The target is a DNA transposition protein from Betaproteobacteria, possibly a single domain of it.

Target sequence: MKLEQVEYLLPEMARLIATLIGLPRTLSLIEAWGGTTFPVSKNKRRDGQIRYDALAEVVGVEAADILTRHFGGEVLAIPRCAAAMREVRDRMIRAEFDAMTREHAALFAANQLARKYQMTERNVWLVLKKADQLADSTQPALF

Starting nanobody, numbered sequentially along the chain: EVQLVESGGGLVQAGGSLRLSCVASGIISSSDSLAWYRQPPGNERDWVATIWLSSTRYADSVKGRFTVSRDNAKNTLYLQMNSLEPEDTATYYCWDIDNNIWGQGTLVTVSS

Structure prediction before any mutation:
Amino acid sequence: MKLEQVEYLLPEMARLIATLIGLPRTLSLIEAWGGTTFPVSKNKRRDGQIRYDALAEVVGVEAADILTRHFGGEVLAIPRCAAAMREVRDRMIRAEFDAMTREHAALFAANQLARKYQMTERNVWLVLKKADQLADSTQPALF
Amino acid sequence: EVQLVESGGGLVQAGGSLRLSCVASGIISSSDSLAWYRQPPGNERDWVATIWLSSTRYADSVKGRFTVSRDNAKNTLYLQMNSLEPEDTATYYCWDIDNNIWGQGTLVTVSS
Repeated sequence: MKLEQVEYLLPEMARLIATLIGLPRTLSLIEAWGGTTFPVSKNKRRDGQIRYDALAEVVGVEAADILTRHFGGEVLAIPRCAAAMREVRDRMIRAEFDAMTREHAALFAANQLARKYQMTERNVWLVLKKADQLADSTQPALF
Repeated sequence: EVQLVESGGGLVQAGGSLRLSCVASGIISSSDSLAWYRQPPGNERDWVATIWLSSTRYADSVKGRFTVSRDNAKNTLYLQMNSLEPEDTATYYCWDIDNNIWGQGTLVTVSS
């Protein structure tokens, strides 16, 4: 499955942010501040430093730097779309797991995905198990 | 264990072109957000371009001159650099943003 097929599930601003800092960090931002606005300062002096530090706490220093360079001087409208972002993340996890387990052990794949998506291994397994349960419960039209 | 290896850097005259390659060895997702950064001599790393799925974004200083692309079959990220200027002189790094893995860098020197 091509991941371009899931890109349309996201609002344009969420897609832009994910292009700049990656989906896992974008999800962290949306979960923390979705539905709010965030003034992005051009510099880190005084109030700009406080806001930069808050941003870096959520997305990390490198991602905060990227967002500051791209959006500096603007007010960032953070989309309220955490459920959509989690659905996209979960579809990516399933596709990446299937690809990785062709050449690697399932435990290794789950560990790598947990680190990439900033989740516990247990939550990765829950995402994978939920897909299996949905597939097992899918039945033709009965009655 | 993913490693990223950049190549294609070198000396080029202003107005020239280069194409940089970043080859991944090991498992890399086709859904990863992948970026080019550059570090001018004596300065910090600056963002250049990012590709995620079919979306691309560019720093203002390179728009219209640089093009990022990827070949998932070859696990390779490309940066086509046209109309090079002396200010483009830097070590260029590729970065797998999602896995937080950096390449070793390739030096580009643009002479006037």

All structures and binding effects described here are computed, and none has been measured.

The first mutant combines Arg57→Asn in CDR2 with Ile97→Leu in CDR3, and it ranks lower than the starting design, which remains the baseline. Arg57 forms a salt bridge with target Glu12 and lies against target Leu16 and Thr19. The shorter Asn gives these up and touches target Leu20 instead. Leu97 preserves both the packing on target Ile21 and the backbone hydrogen bond to target Arg25, so position 57 is the likelier source of the loss.

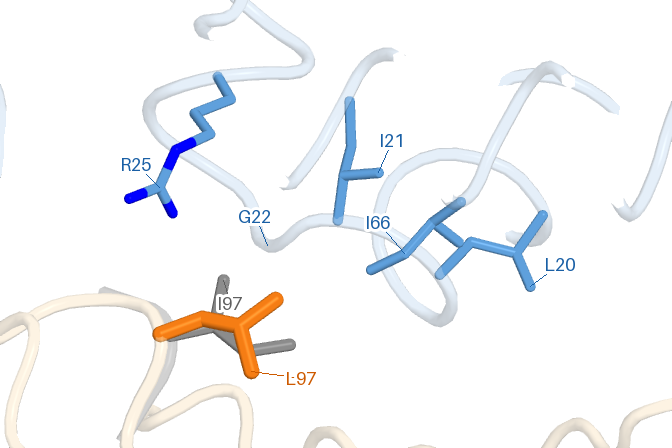
Ile97→Leu near target Ile21 and Arg25, with the old side chain in gray, the new one in orange and target residues in blue. Dashes in these pictures mark polar contacts in a single prediction; the discussion ignores those that don't recur across predictions.

Ile27→Val in CDR1, together with Ser54→Tyr in CDR2, is strongly disfavored by the calculation. In the baseline, Ile27 rests on target Met100 and His104, and Ser54 hydrogen-bonds to target Glu7. The mutant has no reliable docked structure. A large aromatic ring may not fit where a small hydroxyl serves, but the two mutations cannot be separated here.

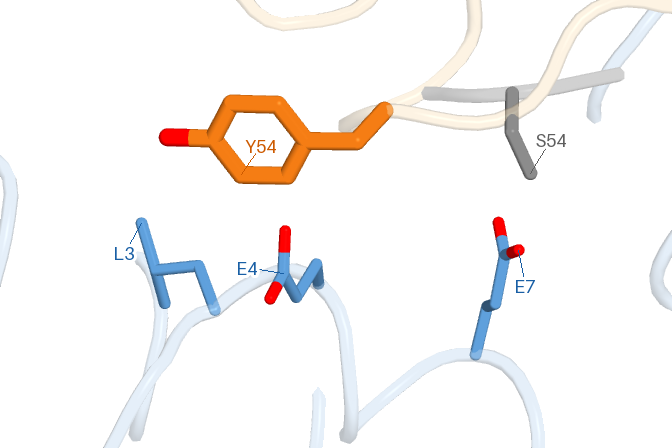
Ser54→Tyr beside target Leu3, Glu4 and Glu7.

Ser55→Arg, alone in CDR2, is predicted to weaken binding greatly. It upgrades a hydrogen bond with target Glu7 to a salt bridge, but also brings a positive charge close to target Arg15. Packing is lost elsewhere too: binder Ile27 leaves target Met100, Trp47 leaves target His70, and Trp52 leaves target Leu10. Repulsion and added bulk probably cost more than the new ion pair returns.

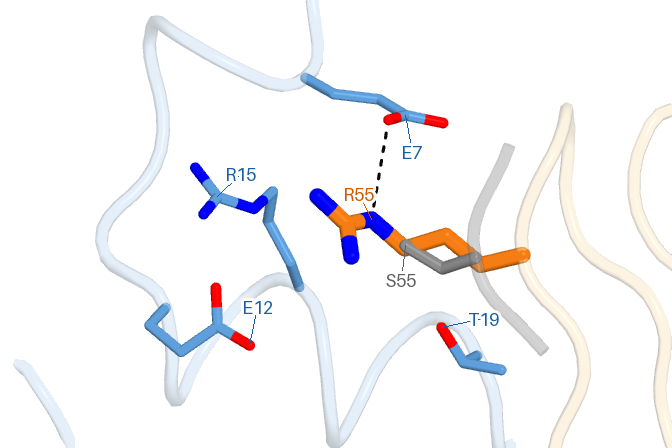
Ser55→Arg among target Glu7, Glu12, Arg15 and Thr19.

With Leu53→Asn and Ser55→Thr, both in CDR2, the design ranks far lower. Leu53 normally packs against target Leu3 and Glu7, while Ser55 hydrogen-bonds to that same glutamate. The model cannot place this mutant with confidence. Asn makes a hydrophobic contact polar and Thr adds a branch to a compact residue, and either could unsettle the loop.

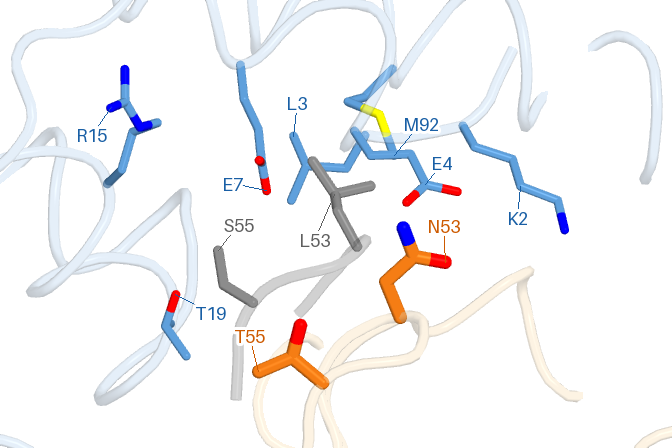
Leu53→Asn and Ser55→Thr with target Leu3, Glu7, Arg15 and Thr19.

The pairing of Ser29→Thr in CDR1 and Asp98→Ala in CDR3 underperforms badly in silico. Baseline Ser29 touches and hydrogen-bonds to target Glu96, and Asp98 forms a salt bridge with target Lys116. Ala cannot supply that charge, whereas Thr at least retains a hydroxyl. This makes Ala98 a plausible cause, although no dependable pose emerges to support the idea.

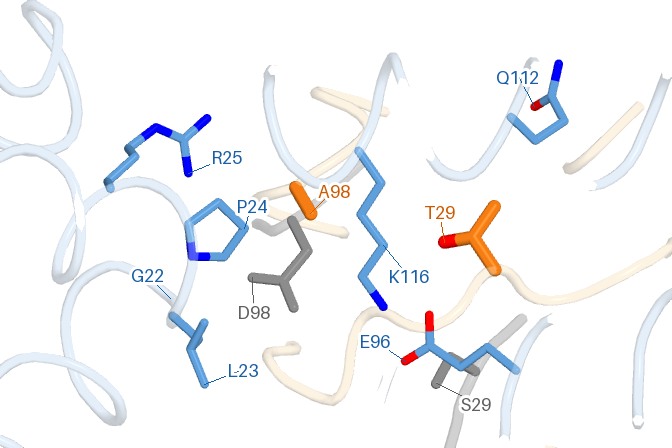
Asp98→Ala and Ser29→Thr, laid onto the earlier design's pose, with target Arg25, Glu96 and Lys116.

Thr50→Trp and Ser55→Gln enlarge two CDR2 side chains, and the calculation heavily disfavors the result. Trp50 keeps the contact with target Thr19 and extends to target Leu20 and His70. Gln55 still hydrogen-bonds to target Glu7 and also leans on target Arg15, while binder Asn100 gains a hydrogen bond to target Glu62. Against these gains, binder Trp52 loses target Leu23. Crowding may displace that tryptophan, but the contacts alone do not explain so large a drop.

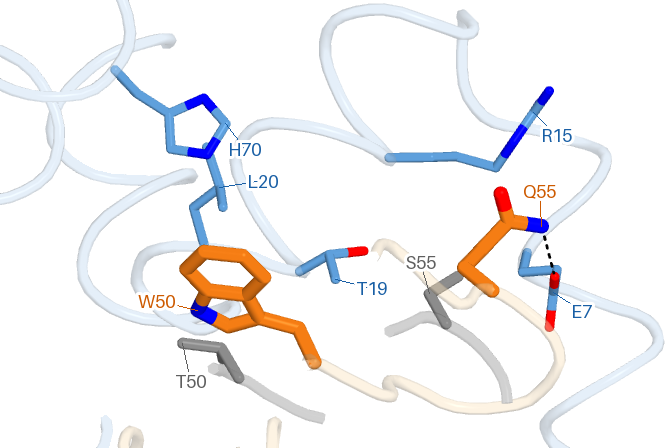
Thr50→Trp and Ser55→Gln with target Glu7, Arg15, Thr19, Leu20 and His70.

Ile27→Thr in CDR1 leaves the ranking essentially unchanged, and the baseline stays. The smaller, more polar Thr gives up the packing on target Met100 and His104 and finds no lasting partner. Those contacts apparently contribute little, which suggests that Tyr54 was the more damaging mutation when it was paired with Val27.

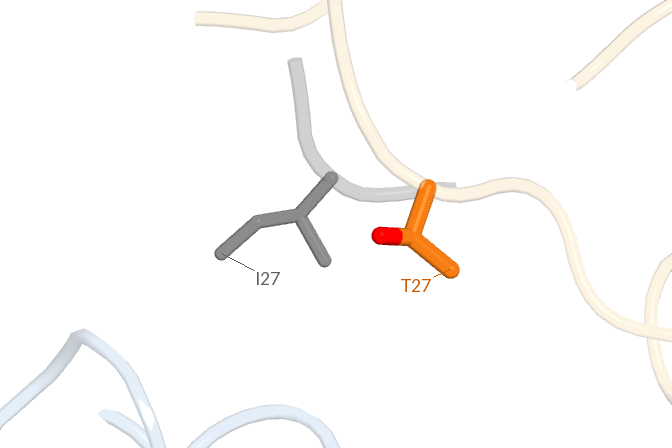
Ile27→Thr, with the old binder laid onto the new pose and no target residue near enough to be drawn.

A mutant carrying Ile27→His in CDR1 and Arg57→Trp in CDR2 ranks about level with the baseline and is not kept. His27 only grazes target Ala99. Trp57 stays on target Leu16 but loses target Thr19 and the Glu12 salt bridge. Binder Ser33 gains a hydrogen bond to the backbone of target Ala18, and Trp52 reaches target Val88, while Ile97 loses its backbone bond to target Arg25. The Glu12 salt bridge thus appears replaceable.

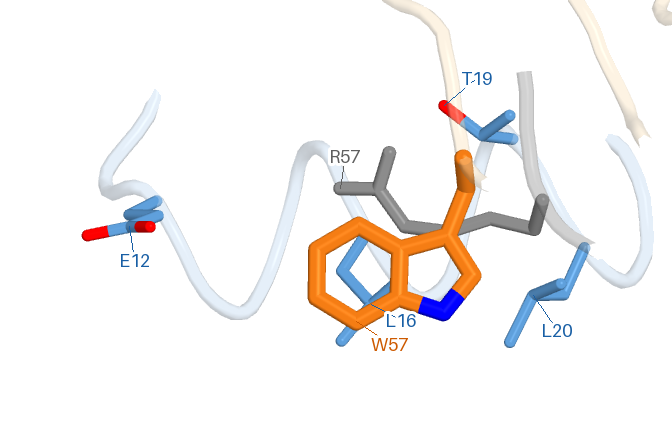
Arg57→Trp beside target Glu12, Leu16, Thr19 and Leu20.

Leu53→Met in CDR2, combined with Asn100→His in CDR3, outperforms the starting design in silico and becomes the baseline. The flexible Met retains target Leu3 and Glu7 and stretches to target Met92. Where Asn100 merely brushes target Arg25 and Glu62, His hydrogen-bonds to both, as suits a ring that can donate and accept. Binder Ser54 also gains a hydrogen bond to target Tyr8, although Ile97 loses its backbone bond to target Arg25. Either mutation, or both, could account for the gain.

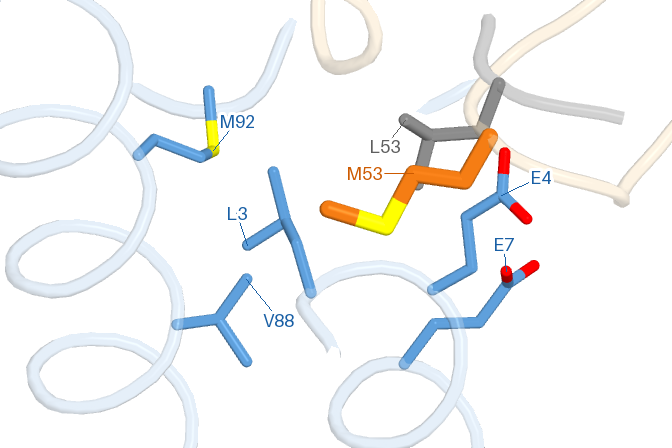
Leu53→Met with target Leu3, Glu7, Val88 and Met92.

Ser30→Phe in CDR1 ranks far below this baseline. Ser30 makes only glancing contact with target Leu3, and the Phe ring settles on nothing. Its neighbors shift: binder Ser29 loses its packing and hydrogen bond with target Glu96, and Ser31 leaves target Met92. New contacts from binder Ile27 to target His104 and Phe108, and from Asp32 to target Met92, do not compensate. The ring probably disturbs the loop while remaining unburied.

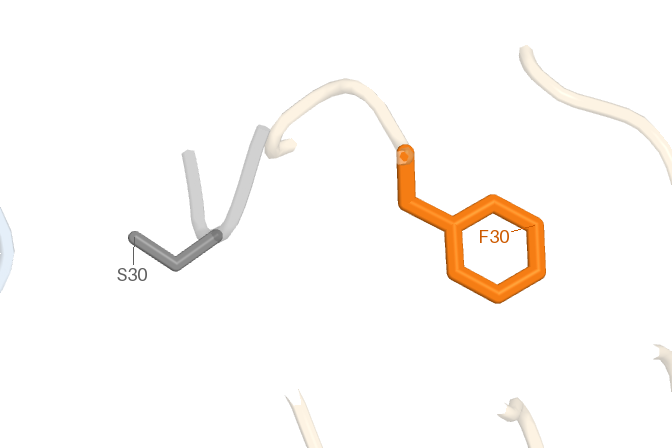
Ser30→Phe, with the old binder laid onto the new pose and no target residue within drawing range.

Trp52→Phe in CDR2 with His100→Asp in CDR3 is predicted to weaken binding sharply. Trp52 spans target Leu10, Arg15, Ala18, Thr19 and Leu23, a largely nonpolar patch that Phe would cover less fully. Asp100 would put a negative charge where His hydrogen-bonds to target Glu62 and Arg25, risking repulsion from the glutamate. Both explanations are tentative, because the mutant's placement is uncertain.

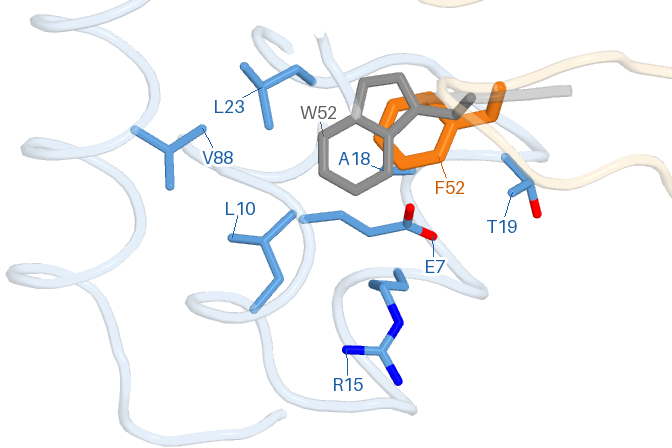
Trp52→Phe among target Leu10, Arg15, Ala18, Thr19 and Leu23.

Arg57→Val in CDR2 is favored by the calculation and is carried forward. In the baseline it replaces, Arg57 packs only on target Leu16 and no longer pairs with Glu12. Val fits against target Leu16, Thr19 and Leu20, a helical surface that seems to suit a compact hydrophobic group better than a long charged one. Binder Trp52 gains target Glu7 and Met53 gains target Val6. Binder Ser55 loses its hydrogen bond to target Glu7, so that bond is evidently not essential.

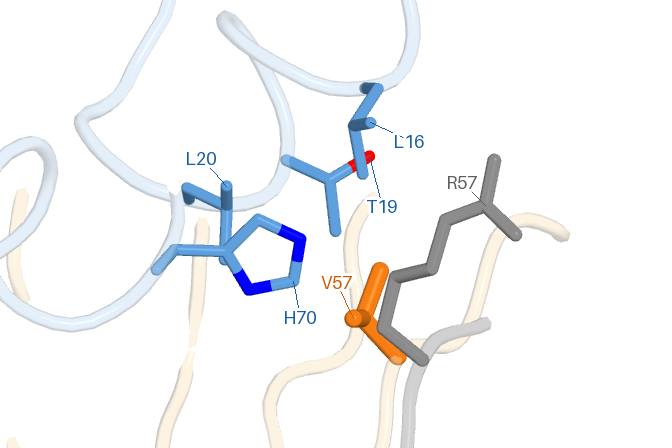
Arg57→Val against target Leu16, Thr19, Leu20 and His70.

The single CDR2 mutation Trp52→Asn underperforms by a wide margin in silico. Baseline Trp52 contacts target Glu7, Leu10, Ala18, Thr19, Leu23 and Val88, and with Asn in its place no convincing complex is modelled. A small polar amide cannot cover that surface. Together with the Phe-containing mutant, this points to the large indole ring as an anchor of the interface.

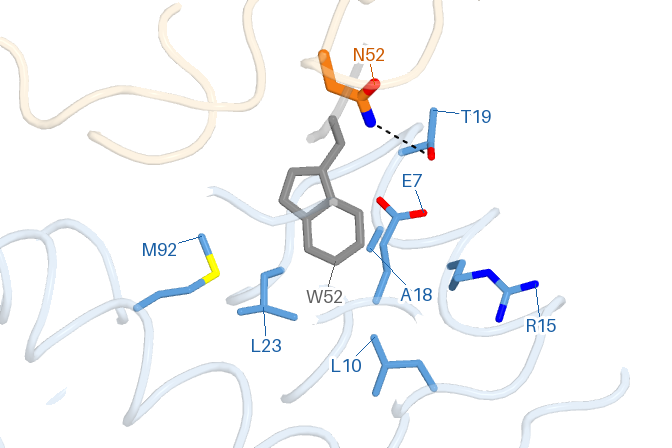
Trp52→Asn with target Glu7, Leu10, Ala18, Thr19 and Leu23.

Val57→Asp in CDR2 and His100→Asn in CDR3 together rank much lower. Asp would press a carboxylate against target Leu16, Thr19 and Leu20, and Asn may forfeit the histidine's hydrogen bonds to target Arg25 and Glu62. No trustworthy pose is found. Since the starting design docks with Asn100, the charge at position 57 is the stronger suspect, though it is not tested alone.

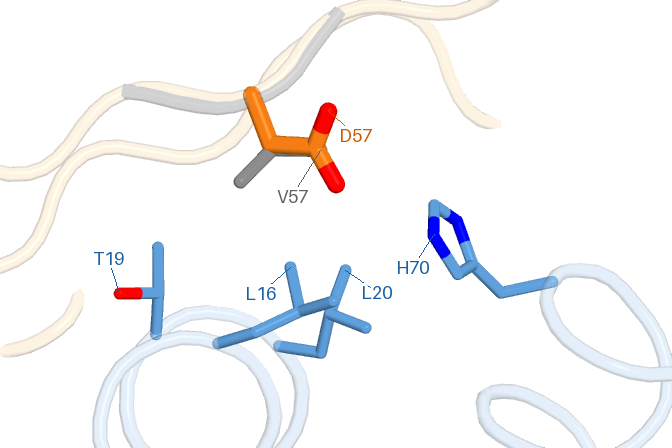
Val57→Asp, laid onto the earlier design's pose, with target Leu16, Thr19 and Leu20.

Ser33→Asn in CDR1 has no clear effect on predicted binding and is not adopted. Both side chains are small and polar, and both residues hydrogen-bond to the backbone of target Ala18 and Thr19. Binder Ser31, Trp52 and Ser55 pick up target Lys116, Met92 and Arg15, respectively, while Ser29 leaves target Glu96 and Met53 leaves target Val6. These exchanges appear to cancel.

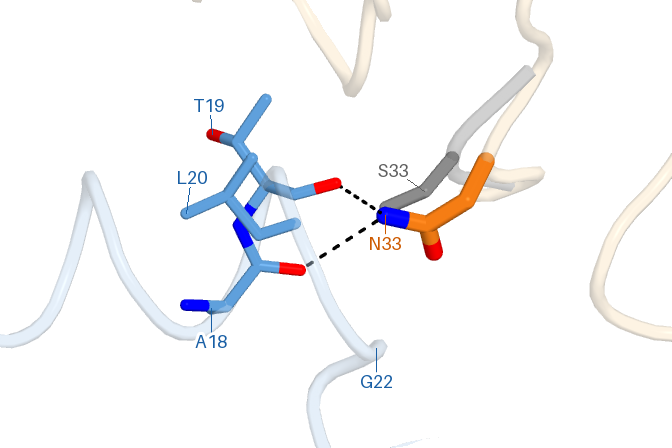
Ser33→Asn beside target Ala18, Thr19, Leu20 and Gly22.

Ile27→Leu in CDR1, with the reversion Met53→Leu in CDR2, ranks higher and becomes the baseline. Ile27 has only a marginal contact with target Ala99 at this stage, whereas Leu, which branches farther from the backbone, lies against target His104, Phe108 and Gln112. Leu53 keeps target Glu7 but gives up target Leu3, Val6 and Met92. Binder Trp52 takes over the Met92 contact, and Ser29 loses its hydrogen bond to target Glu96. The contacts point toward Leu27 as the source of the gain, but the pair is not separated.

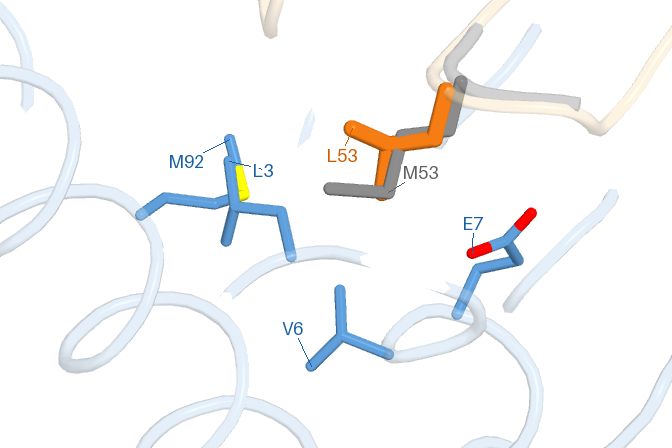
Met53→Leu with target Leu3, Val6, Glu7 and Met92.

This mutant is the best design overall. It differs from the start by Ile27→Leu, Arg57→Val and Asn100→His, ranks far higher, and has a confidently predicted interface.

Final nanobody: EVQLVESGGGLVQAGGSLRLSCVASGLISSSDSLAWYRQPPGNERDWVATIWLSSTVYADSVKGRFTVSRDNAKNTLYLQMNSLEPEDTATYYCWDIDNHIWGQGTLVTVSS

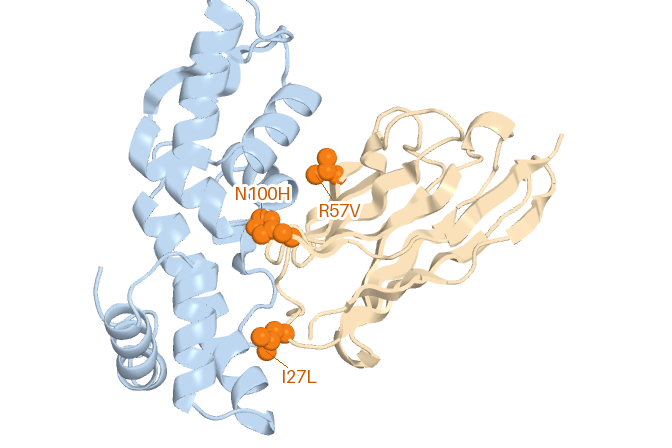
The whole final complex, with the target in pale blue, the binder in pale orange and the side chains that differ from the start as orange spheres.

The predictions favor a hydrophobic center built around binder Trp52, whose ring covers the patch formed by target Leu10, Ala18, Thr19, Leu23, Val88 and Met92. Beside it, they favor a compact nonpolar residue such as Val at binder position 57, facing target Leu16, Thr19 and Leu20, and either Leu or Met at 53. Framework Trp47 on target Leu20 and His70, CDR3 Trp95 on target Ile66, and Ile97 on target Ile21 extend this packing, although neither of these two tryptophans is varied.

Around that center, the favored designs keep binder positions 54 and 55 small and polar near target Glu7 and Arg15, and accept Ser or Asn at 33 against the target backbone. They have His100 hydrogen-bonded to target Glu62 and retain Asp32 and Asp98 near target Lys116. Binder position 27 is tolerant, with Leu reaching target Phe108 in the best design.

The calculation most clearly disfavors a small polar replacement for binder Trp52, Arg at 55 and Phe at 30. On the weaker evidence of paired mutations, it also argues against bulk at binder positions 50 and 54, Asn at 53, Asn or Asp at 57, Ala at 98 and Asp at 100. Extra contacts or a new salt bridge do not by themselves improve predicted binding, and the favored designs are ones that leave Trp52 well seated.